User: The target is a bacterial phosphoglycerate mutase: MEQIILARHCQTDLLASGDSSTRRNDSPLSELGLKQAAQVSKFVNKFEYDAVFSSLFIRTIKTAEIINENKKPQFANINLSEYFAGDDGKGRESTTMGIARTMSFIYPMFDLYKSIVIVGHNAINSTILRSFLNMEFEEAEGYFKSVGQVLVLRRDWQKGDKVWHIEDKFTPDQE

The starting binder is a nanobody, numbered sequentially along its chain: EVQLVESGGGVVQPGGSLRLSCVASRIDISKHFMAWYRQTPGNQRDWLATIQTSGKILYADSVKGRFTVSRDNAKNTVYLQMNSLRPEDTALYYCRDRRDSYWGQGTLVTVSS

Backbone model:
């Protein structure tokens, strides 16, 4: 695998309403979210990809569907879902658990695809980013603070070794 | 290994036109997304356009309506037709296979009054 296009889902009706329950609750993309997804799609389709993956949330599935203009294989996977926060911290997912489930998904893809799109969430995308680039969680989270943000990660030769780097990034209109 | 050779750069006055060529070897350009980029000193490479395997073309807003991408599959060559050139179009121009990380030497375009 030589490229990962890592995107956060676009704005939802819950986010547009100011509802803070979006981590546990799902909702459709808002009118602005659909416009953002079209902008994200234009950016992502500058690059070649072999498959498109999302979490099980409608907000990620719909964003991925709009991105997938070239009708590549598309799958939803529970291992790309946002961190489980739990009530009162009860059942809160650890960073170690998030790393384990995202790597259990991505690692087998290395032999299947040269380039994939992943449409996920802020915290889980930050975990994925850290797994390929050596950075602190707070720095990684900064790349996905806004809905619809995209990073393009590539692995190429640098001084006799293959290393991952940020090839490109995009932020759609927020208003 | 994939090799991409850019050519057709030169010195042109504002409002002029140039046609850049990218000759590929060891890949079939009809099976790959091909892209044009440019770079000014001290800056990152800027994406200009992508031609998809279907023939669909995406353009950056900065060049839309002035630049046109085409390809000749028989010559394994991608073209960038640049019209209505401006001083800010002065840069080193690159083509790239979107599946590969290889960058060629580029071709220099200078737009000077």
């Amino acid at each position: 695998m030589e490229q990962i296009i890592l995107a956060r889902h676009c704005q939802t009706d819950l986010l547009a309403s100011g509802d803070s329950s979006t981590r546990r609750n799902d909702s459709p993309l808002s009118e602005l979210g659909l416009k953002q997804a079209a902008q994200v799609s234009k950016f992502v389709n500058k690059f070649e990809y072999d498959a498109v993956f999302s979490s099980l949330f409608i907000r990620t599935i719909k964003t991925a569907e709009i991105i997938n203009e070239n009708k590549k294989p598309q799958f939803a996977n529970i291992n790309l879902s946002e961190y489980f926060a739990g009530d009162d911290g009860k059942g809160r997912e650890s960073t170690t658990m998030g790393i384990a489930r995202t790597m259990s998904f991505i690692y087998p893809m290395f032999d299947l695809y040269k380039s994939i799109v992943i449409v996920g969430h802020n915290a889980i995308n930050s975990t994925i980013l850290r797994s390929f680039l050596n950075m602190e969680f707070e720095e990684a989270e900064g790349y996905f603070k806004s809905v619809g943000q995209v990073l393009v990660l590539r692995r190429d030769w640098q001084k006799g070794d293959k290393v991952w780097h940020i090839e490109d990034k995009f932020t759609p209109d927020q208003e | 290994e994939v090799q991409l050779v850019e050519s057709g750069g030169g010195v042109v006055q504002p409002g002029g036109s140039l046609r850049l060529s990218c000759v590929a070897s060891r890949i079939d350009i009809s099976k790959h997304f091909m892209a044009w980029y440019r770079q000014t000193p001290g800056n990152q490479r800027d994406w200009l356009a992508t031609i998809q395997t279907s023939g669909k073309i995406l353009y950056a807003d900065s060049v839309k309506g002035r630049f046109t991408v085409s390809r000749d599959n028989a010559k394994n060559t991608v073209y960038l037709q640049m019209n209505s050139l401006r001083p800010e179009d002065t840069a080193l121009y690159y083509c790239r296979d979107r599946r590969d990380s290889y960058w060629g030497q580029g071709t220099l375009v200078t737009v000077s009054s």

Advisor: Every structure and binding outcome here is predicted, not measured.

User: What's the predicted effect of T50S on binding?

Advisor: Negative. The binder's Thr50, in CDR2, rests against the target's Lys46 and hydrogen-bonds to its backbone. With serine, no reliable pose emerges. Serine keeps the hydroxyl but lacks the methyl group, which may supply packing or hold the hydroxyl in position. Thr50 stays.

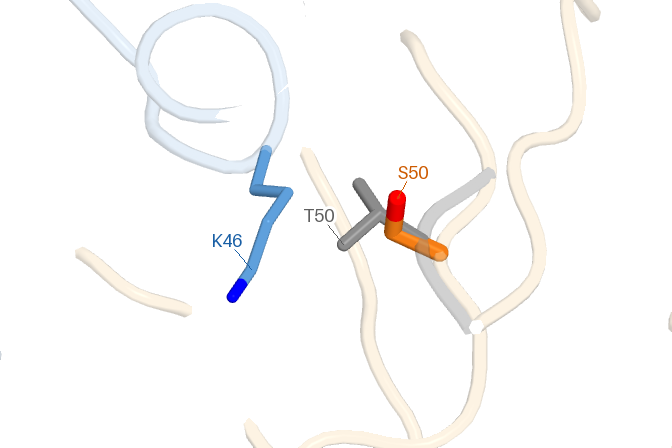
T50S is overlaid on the earlier pose near target Lys46, with the old side chain gray, the new one orange and the target blue. The close-ups each come from a single predicted structure, whose polar contacts are dashed; only those that persist from model to model count as bonds in the text.

User: Gain, loss or no change from F33W, R96S and R99I together?

Advisor: A predicted loss, so none is kept. In the starting binder, Phe33 of CDR1 lies against the target's Phe47 and Glu48. In CDR3, Arg96 forms a salt bridge with target Glu167, while Arg99 pairs with target Glu48 and Asp50. The variant cannot be placed with confidence. Enlarging the ring or removing either positive charge could be responsible, but this design cannot separate them.

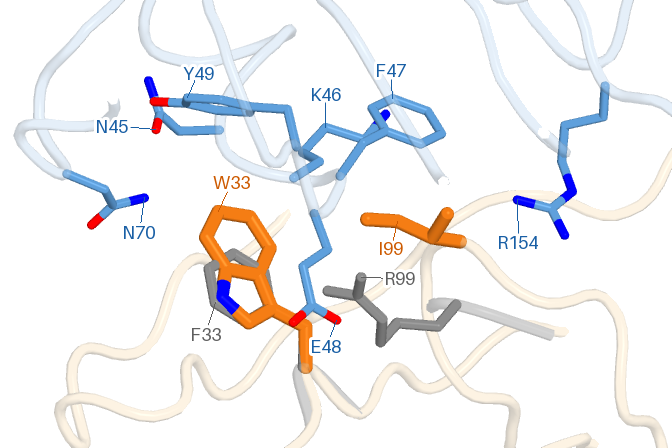
F33W and R99I are overlaid on the earlier pose near target Phe47, Glu48 and Arg154.

User: Is the nanobody a worse binder after Q52T than the best design so far?

Advisor: Yes, it is predicted to bind worse. Gln52 in CDR2 hydrogen-bonds to the backbone of the target's Asn45, and with threonine the pose is uncertain. The shorter, branched side chain probably cannot span that gap, so Gln52 remains.

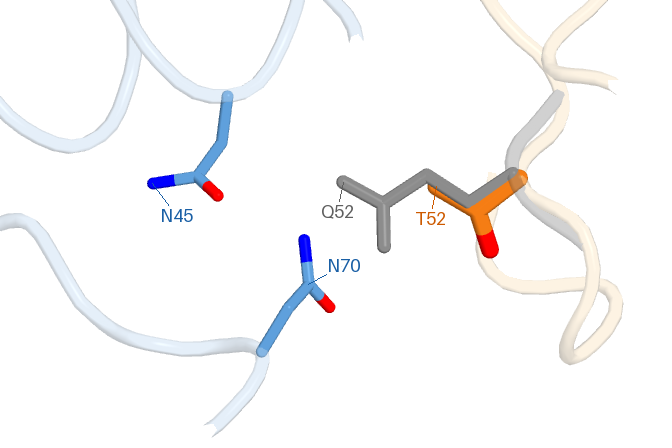
Q52T is overlaid on the earlier pose beside target Asn45 and Asn70.

User: Would you expect I57T, D100Y and S101N to loosen the binder's hold?

Advisor: No, they tighten the predicted hold greatly. Position 57 in CDR2 has no consistent target contact before or after. In CDR3, Asp100 only grazes the target's Arg154, whereas Tyr100 lies against target Lys114. Ser101 hydrogen-bonds to target Arg154 and touches Asp156. Asn101 instead rests on Arg154, hydrogen-bonds to Asp156 and adds a backbone hydrogen bond to target Lys159. The binder's unchanged Arg98 also gains a hydrogen bond to target Gln3 and a salt bridge with Glu167.

A better-seated CDR3 is a plausible explanation, though no single edit can take the credit. All three carry forward.

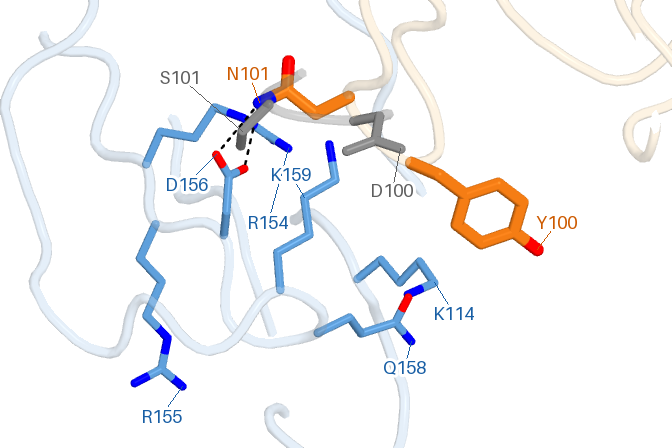
D100Y and S101N appear with target Lys114, Arg154, Asp156 and Lys159.

User: What binding outcome do you expect from R96E, relative to the best design so far?

Advisor: Likely impaired. The binder's Arg96 pairs with target Glu167 but sits close to the like charge of target Arg154. Glutamate forms a salt bridge with Arg154 instead, and the neighbouring contacts shift. Binder Arg98 loses target Gln3 and Glu167 while gaining a hydrogen bond to the Lys46 backbone, and binder Asn101 switches its hydrogen bond from Asp156 to Arg154. Relieving the repulsion apparently does not repay these losses. Arg96 stays.

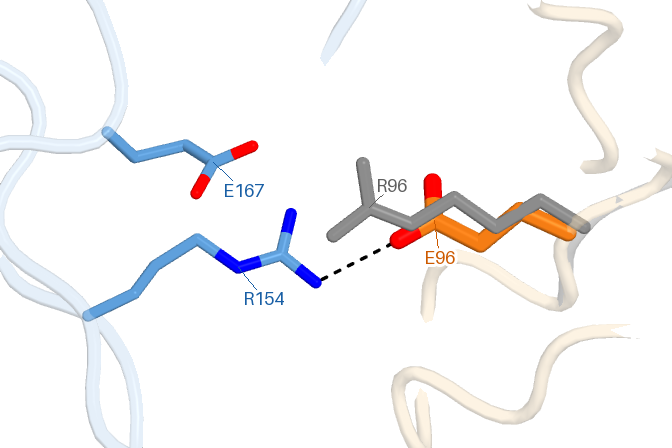
R96E is shown with target Arg154 and Glu167.

User: Is Y100F harmful or helpful to the complex?

Advisor: Neither; the prediction is roughly neutral. Both rings lie against the target's Lys114, whose long hydrocarbon stem offers a surface for aromatic packing. The hydroxyl therefore seems to contribute little. The best design so far keeps Tyr100.

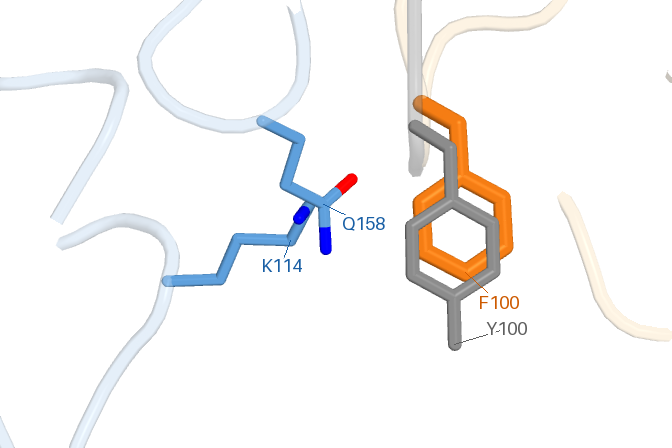
Y100F is shown with target Lys114 and Gln158.

User: In brief, what's the effect of L58F on binding?

Advisor: Strongly negative, by prediction. Leu58 in CDR2 nestles against the target's Asn45 and Lys46, and the phenylalanine variant has no dependable pose. Both side chains are hydrophobic, so the likely problem is shape, with a larger, rigid ring fitting poorly against this helix. Leu58 is retained.

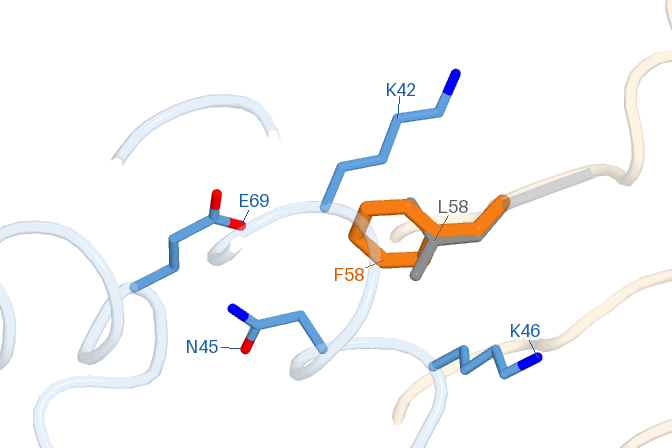
L58F is overlaid on the earlier pose near target Lys42, Asn45, Lys46 and Glu69.

User: Gain, loss or no change from R98T?

Advisor: A predicted gain. Arg98 in CDR3 hydrogen-bonds to the target's Gln3, touches Phe47 and pairs with Glu167, but it also brings a positive charge near target Arg154. Thr98 gives up those contacts and makes a backbone hydrogen bond to Arg154. Nearby, binder Arg99 gains its own backbone hydrogen bond to Arg154, Tyr100 reaches target Gln158, and Asn101 settles against target Asp156.

A small, uncharged residue may let the loop sit more comfortably along Arg154, while binder Arg96 still pairs with Glu167. R98T carries forward.

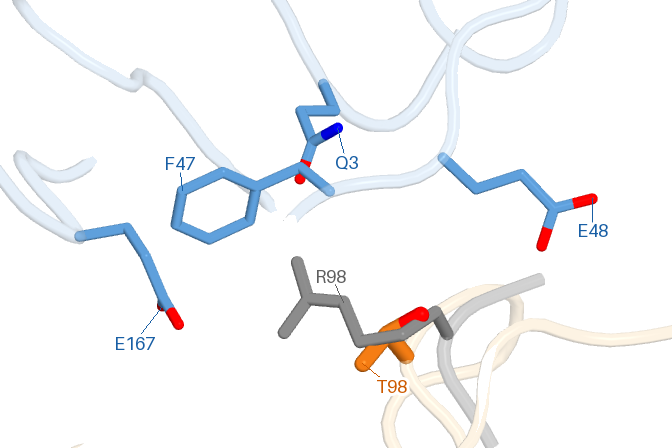
R98T appears with target Gln3, Phe47, Glu48 and Glu167.

User: Does Y102K make this a worse binder than the best design so far?

Advisor: Yes, modelled binding is weaker. Tyr102 in CDR3 leans on the target's Lys159, whereas Lys102 finds no lasting partner. The backbone hydrogen bonds from binder Arg99 to target Arg154 and from binder Asn101 to Lys159 disappear, as does the contact of Tyr100 with target Gln158. Replacing a ring with a positive charge near Lys159 may unsettle the loop. Tyr102 stays.

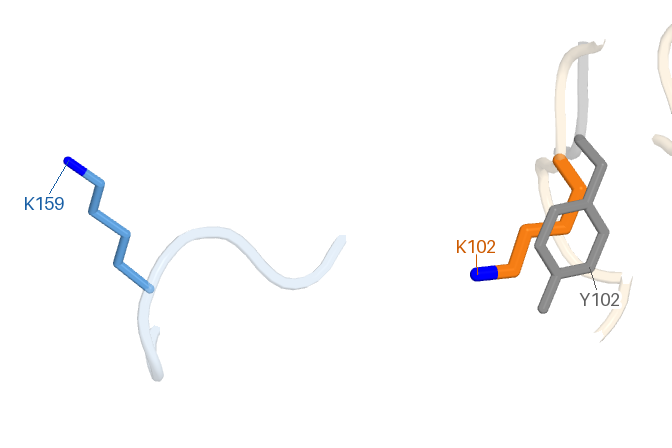
Y102K is shown with target Lys159.

User: Would you expect N101F to loosen the hold on the target?

Advisor: Yes, the predicted hold loosens sharply. The binder's Asn101 touches target Arg154 and Asp156, hydrogen-bonds to Asp156 and makes a backbone hydrogen bond to Lys159. Phe101 keeps only the packing against Asp156.

Elsewhere, binder Thr98 gains a hydrogen bond to the backbone of target Glu48 and Tyr100 touches target Glu2, but binder Asp97 comes near the like charge of Glu48. This suggests that a bulky ring with no polar group displaces the loop. Asn101 is kept.

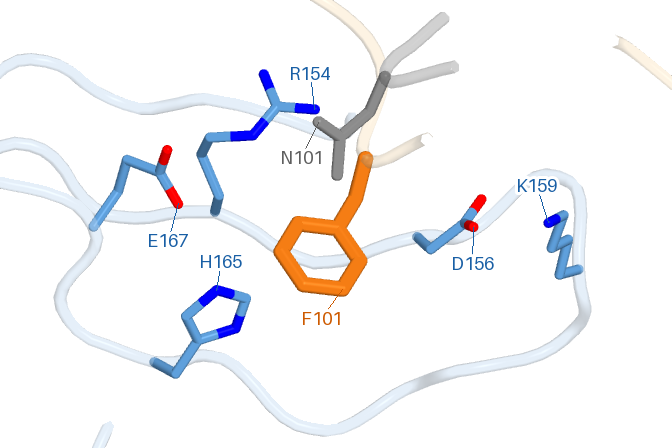
N101F appears with target Arg154, Asp156 and Lys159.

User: What is the expected outcome of R99Y relative to the best design so far?

Advisor: Likely improved. Arg99 in CDR3 lies against the target's Glu48 and Lys114, forms salt bridges with Glu48 and Asp50, and makes a backbone hydrogen bond to Arg154. Tyr99 loses the bridges and that bond, but spreads across Glu48, Asp50 and Lys114 and hydrogen-bonds to Asp50. His32 in CDR1 also gains a hydrogen bond to Glu48.

Binder Tyr100, Asn101 and Tyr102 lose packing with target Gln158, Asp156 and Lys159, respectively. Even so, a neutral ring with a polar tip seems to suit this patch of mixed charges better than arginine does. R99Y carries forward.

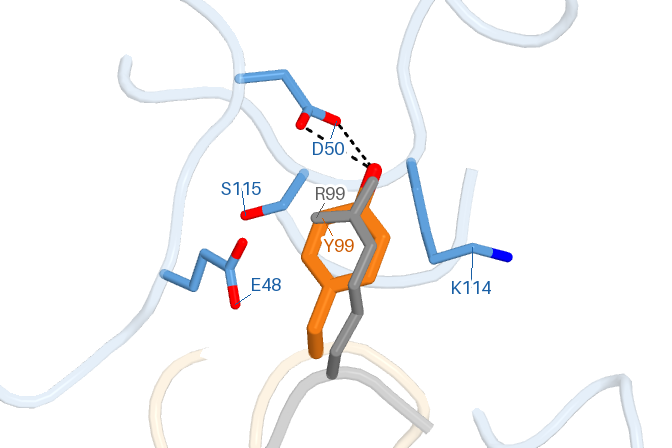
R99Y is shown with target Glu48, Asp50 and Lys114.

User: Is F33H harmful or helpful to the complex?

Advisor: Harmful, according to the prediction. The binder's Phe33 contacts both Phe47 and Glu48 of the target and makes a backbone hydrogen bond to Glu48. His33 preserves the Glu48 interactions but loses Phe47. The smaller, more polar ring is probably a poorer partner for that hydrophobic residue, so Phe33 stays.

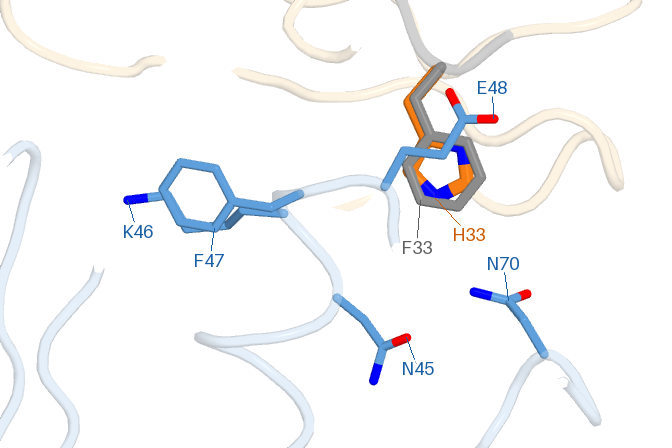
F33H is shown with target Phe47, Glu48 and their neighbours.

User: What's the effect of T50V, Y59F and N101D together?

Advisor: Strongly negative in the prediction, and no trustworthy pose remains. Valine removes the hydroxyl with which binder Thr50 can bond to the target's Lys46 backbone. Tyr59 in CDR2 only brushes target Lys42 to begin with. Aspartate puts a negative charge where binder Asn101 hydrogen-bonds to the acidic target Asp156. A lost bond and charge repulsion are both plausible causes, but neither is isolated. None of the edits is kept.

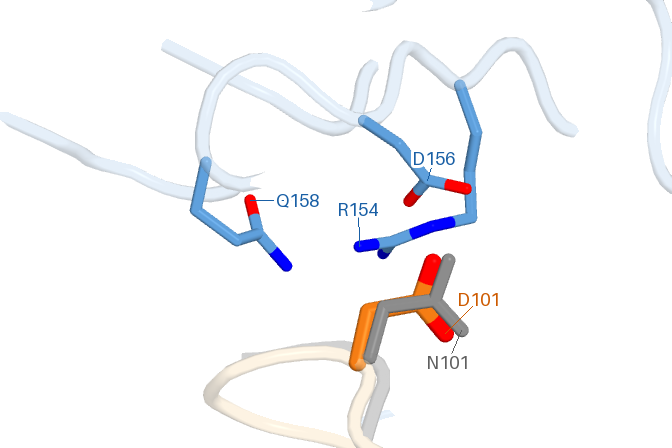
N101D is overlaid on the earlier pose near target Arg154, Asp156 and Gln158.

User: Gain, loss or no change from Y99H?

Advisor: A large predicted loss. The binder's His99 still touches target Glu48 and Lys114, but loses both the packing and the hydrogen bond with Asp50. Binder His32 also loses its bond to Glu48. A backbone hydrogen bond from position 99 to target Arg154 returns, along with packing of binder Asn101 and Tyr102 against target Asp156 and Lys159, yet these do not compensate. Histidine may be too short to reach Asp50, which both arginine and tyrosine engage. Tyr99 remains.

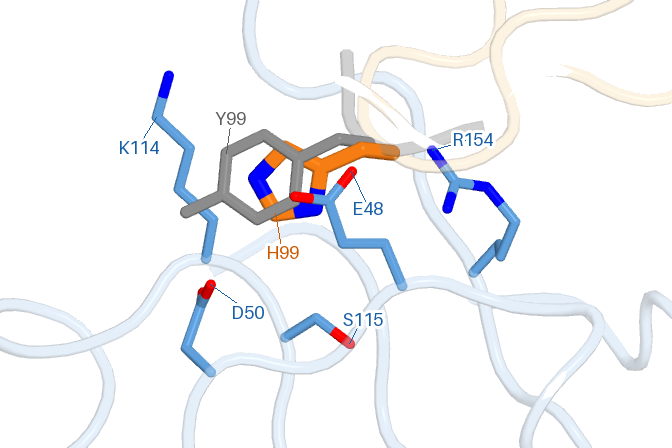
Y99H appears with target Glu48, Asp50, Lys114 and Arg154.

User: Is the binder worse after F33V, R96K and N101D than the best design so far?

Advisor: Yes, it is predicted to bind far worse, and its placement is uncertain. Valine removes the binder ring that meets target Phe47 and Glu48. Lysine keeps the charge of binder Arg96 but may not reproduce its pairing with target Glu167. Asp101 again risks repelling target Asp156, although N101D is not tested alone in either design. The blame cannot be divided, and all three are dropped.

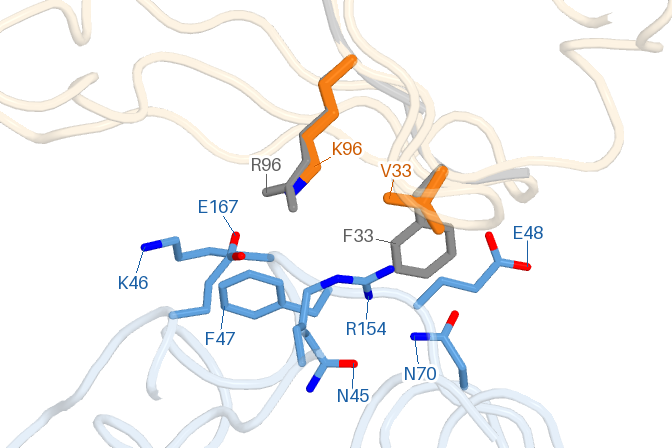
F33V and R96K are overlaid on the earlier pose near target Phe47, Glu48, Arg154 and Glu167.

User: Would you expect R96Y to loosen the binder's hold?

Advisor: Yes, the modelled hold is much looser, with no convincing pose. Tyrosine removes the binder's positive charge near target Arg154, but it cannot form the salt bridge with target Glu167, and its ring may fit badly. Together with R96E, this suggests that the bridge is worth more than the nearby repulsion costs. Arg96 stays.

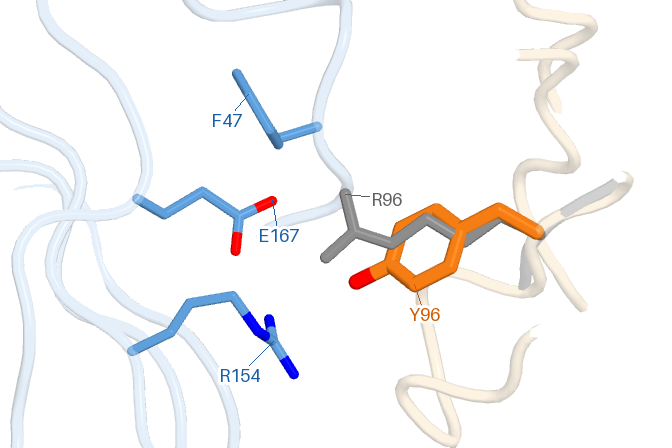
R96Y is overlaid on the earlier pose near target Phe47, Arg154 and Glu167.

User: Which design is best overall?

Advisor: The one carrying I57T, R98T, R99Y, D100Y and S101N. It is predicted to bind far better than the starting nanobody, and its interface is modelled with confidence.

Its sequence is: EVQLVESGGGVVQPGGSLRLSCVASRIDISKHFMAWYRQTPGNQRDWLATIQTSGKTLYADSVKGRFTVSRDNAKNTVYLQMNSLRPEDTALYYCRDTYYNYWGQGTLVTVSS

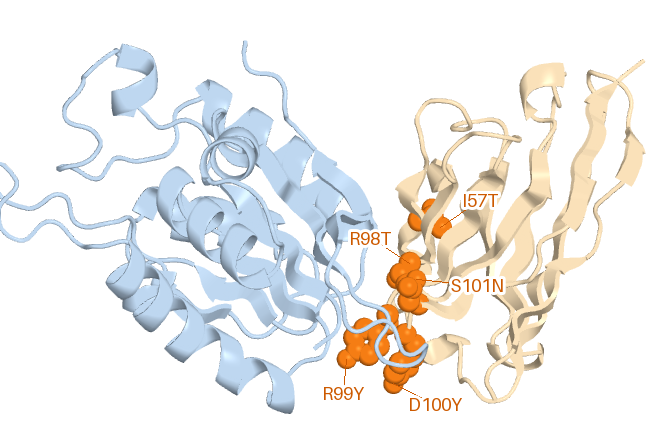
The final complex shows the target in pale blue and the binder in pale orange, with side chains that differ from the start as orange spheres.

User: What does this target want from a binder?

Advisor: Along the target's Asn45 to Glu48, the predictions favor the binder's original side chains: a hydrophobic ring at 33, threonine at 50 and glutamine at 52 to bond with the target backbone, and leucine at 58. Binder Lys56 and Asp61 add salt bridges to target Glu69 and Lys42, though no edit tests them.

In CDR3, they favor arginine at 96 for target Glu167, a small neutral threonine at 98 beside target Arg154, and tyrosine at 99 to reach target Asp50. Either tyrosine or phenylalanine serves at 100 against target Lys114, and asparagine suits 101 as a hydrogen-bond partner for target Asp156.

They argue against trimming positions 50 or 52, using histidine at 33 or 99, placing phenylalanine at 58 or 101, putting lysine at 102, or giving up Arg96 to relieve a nearby like charge. Aspartate at 101 is also suspect, though that evidence comes only from combined edits.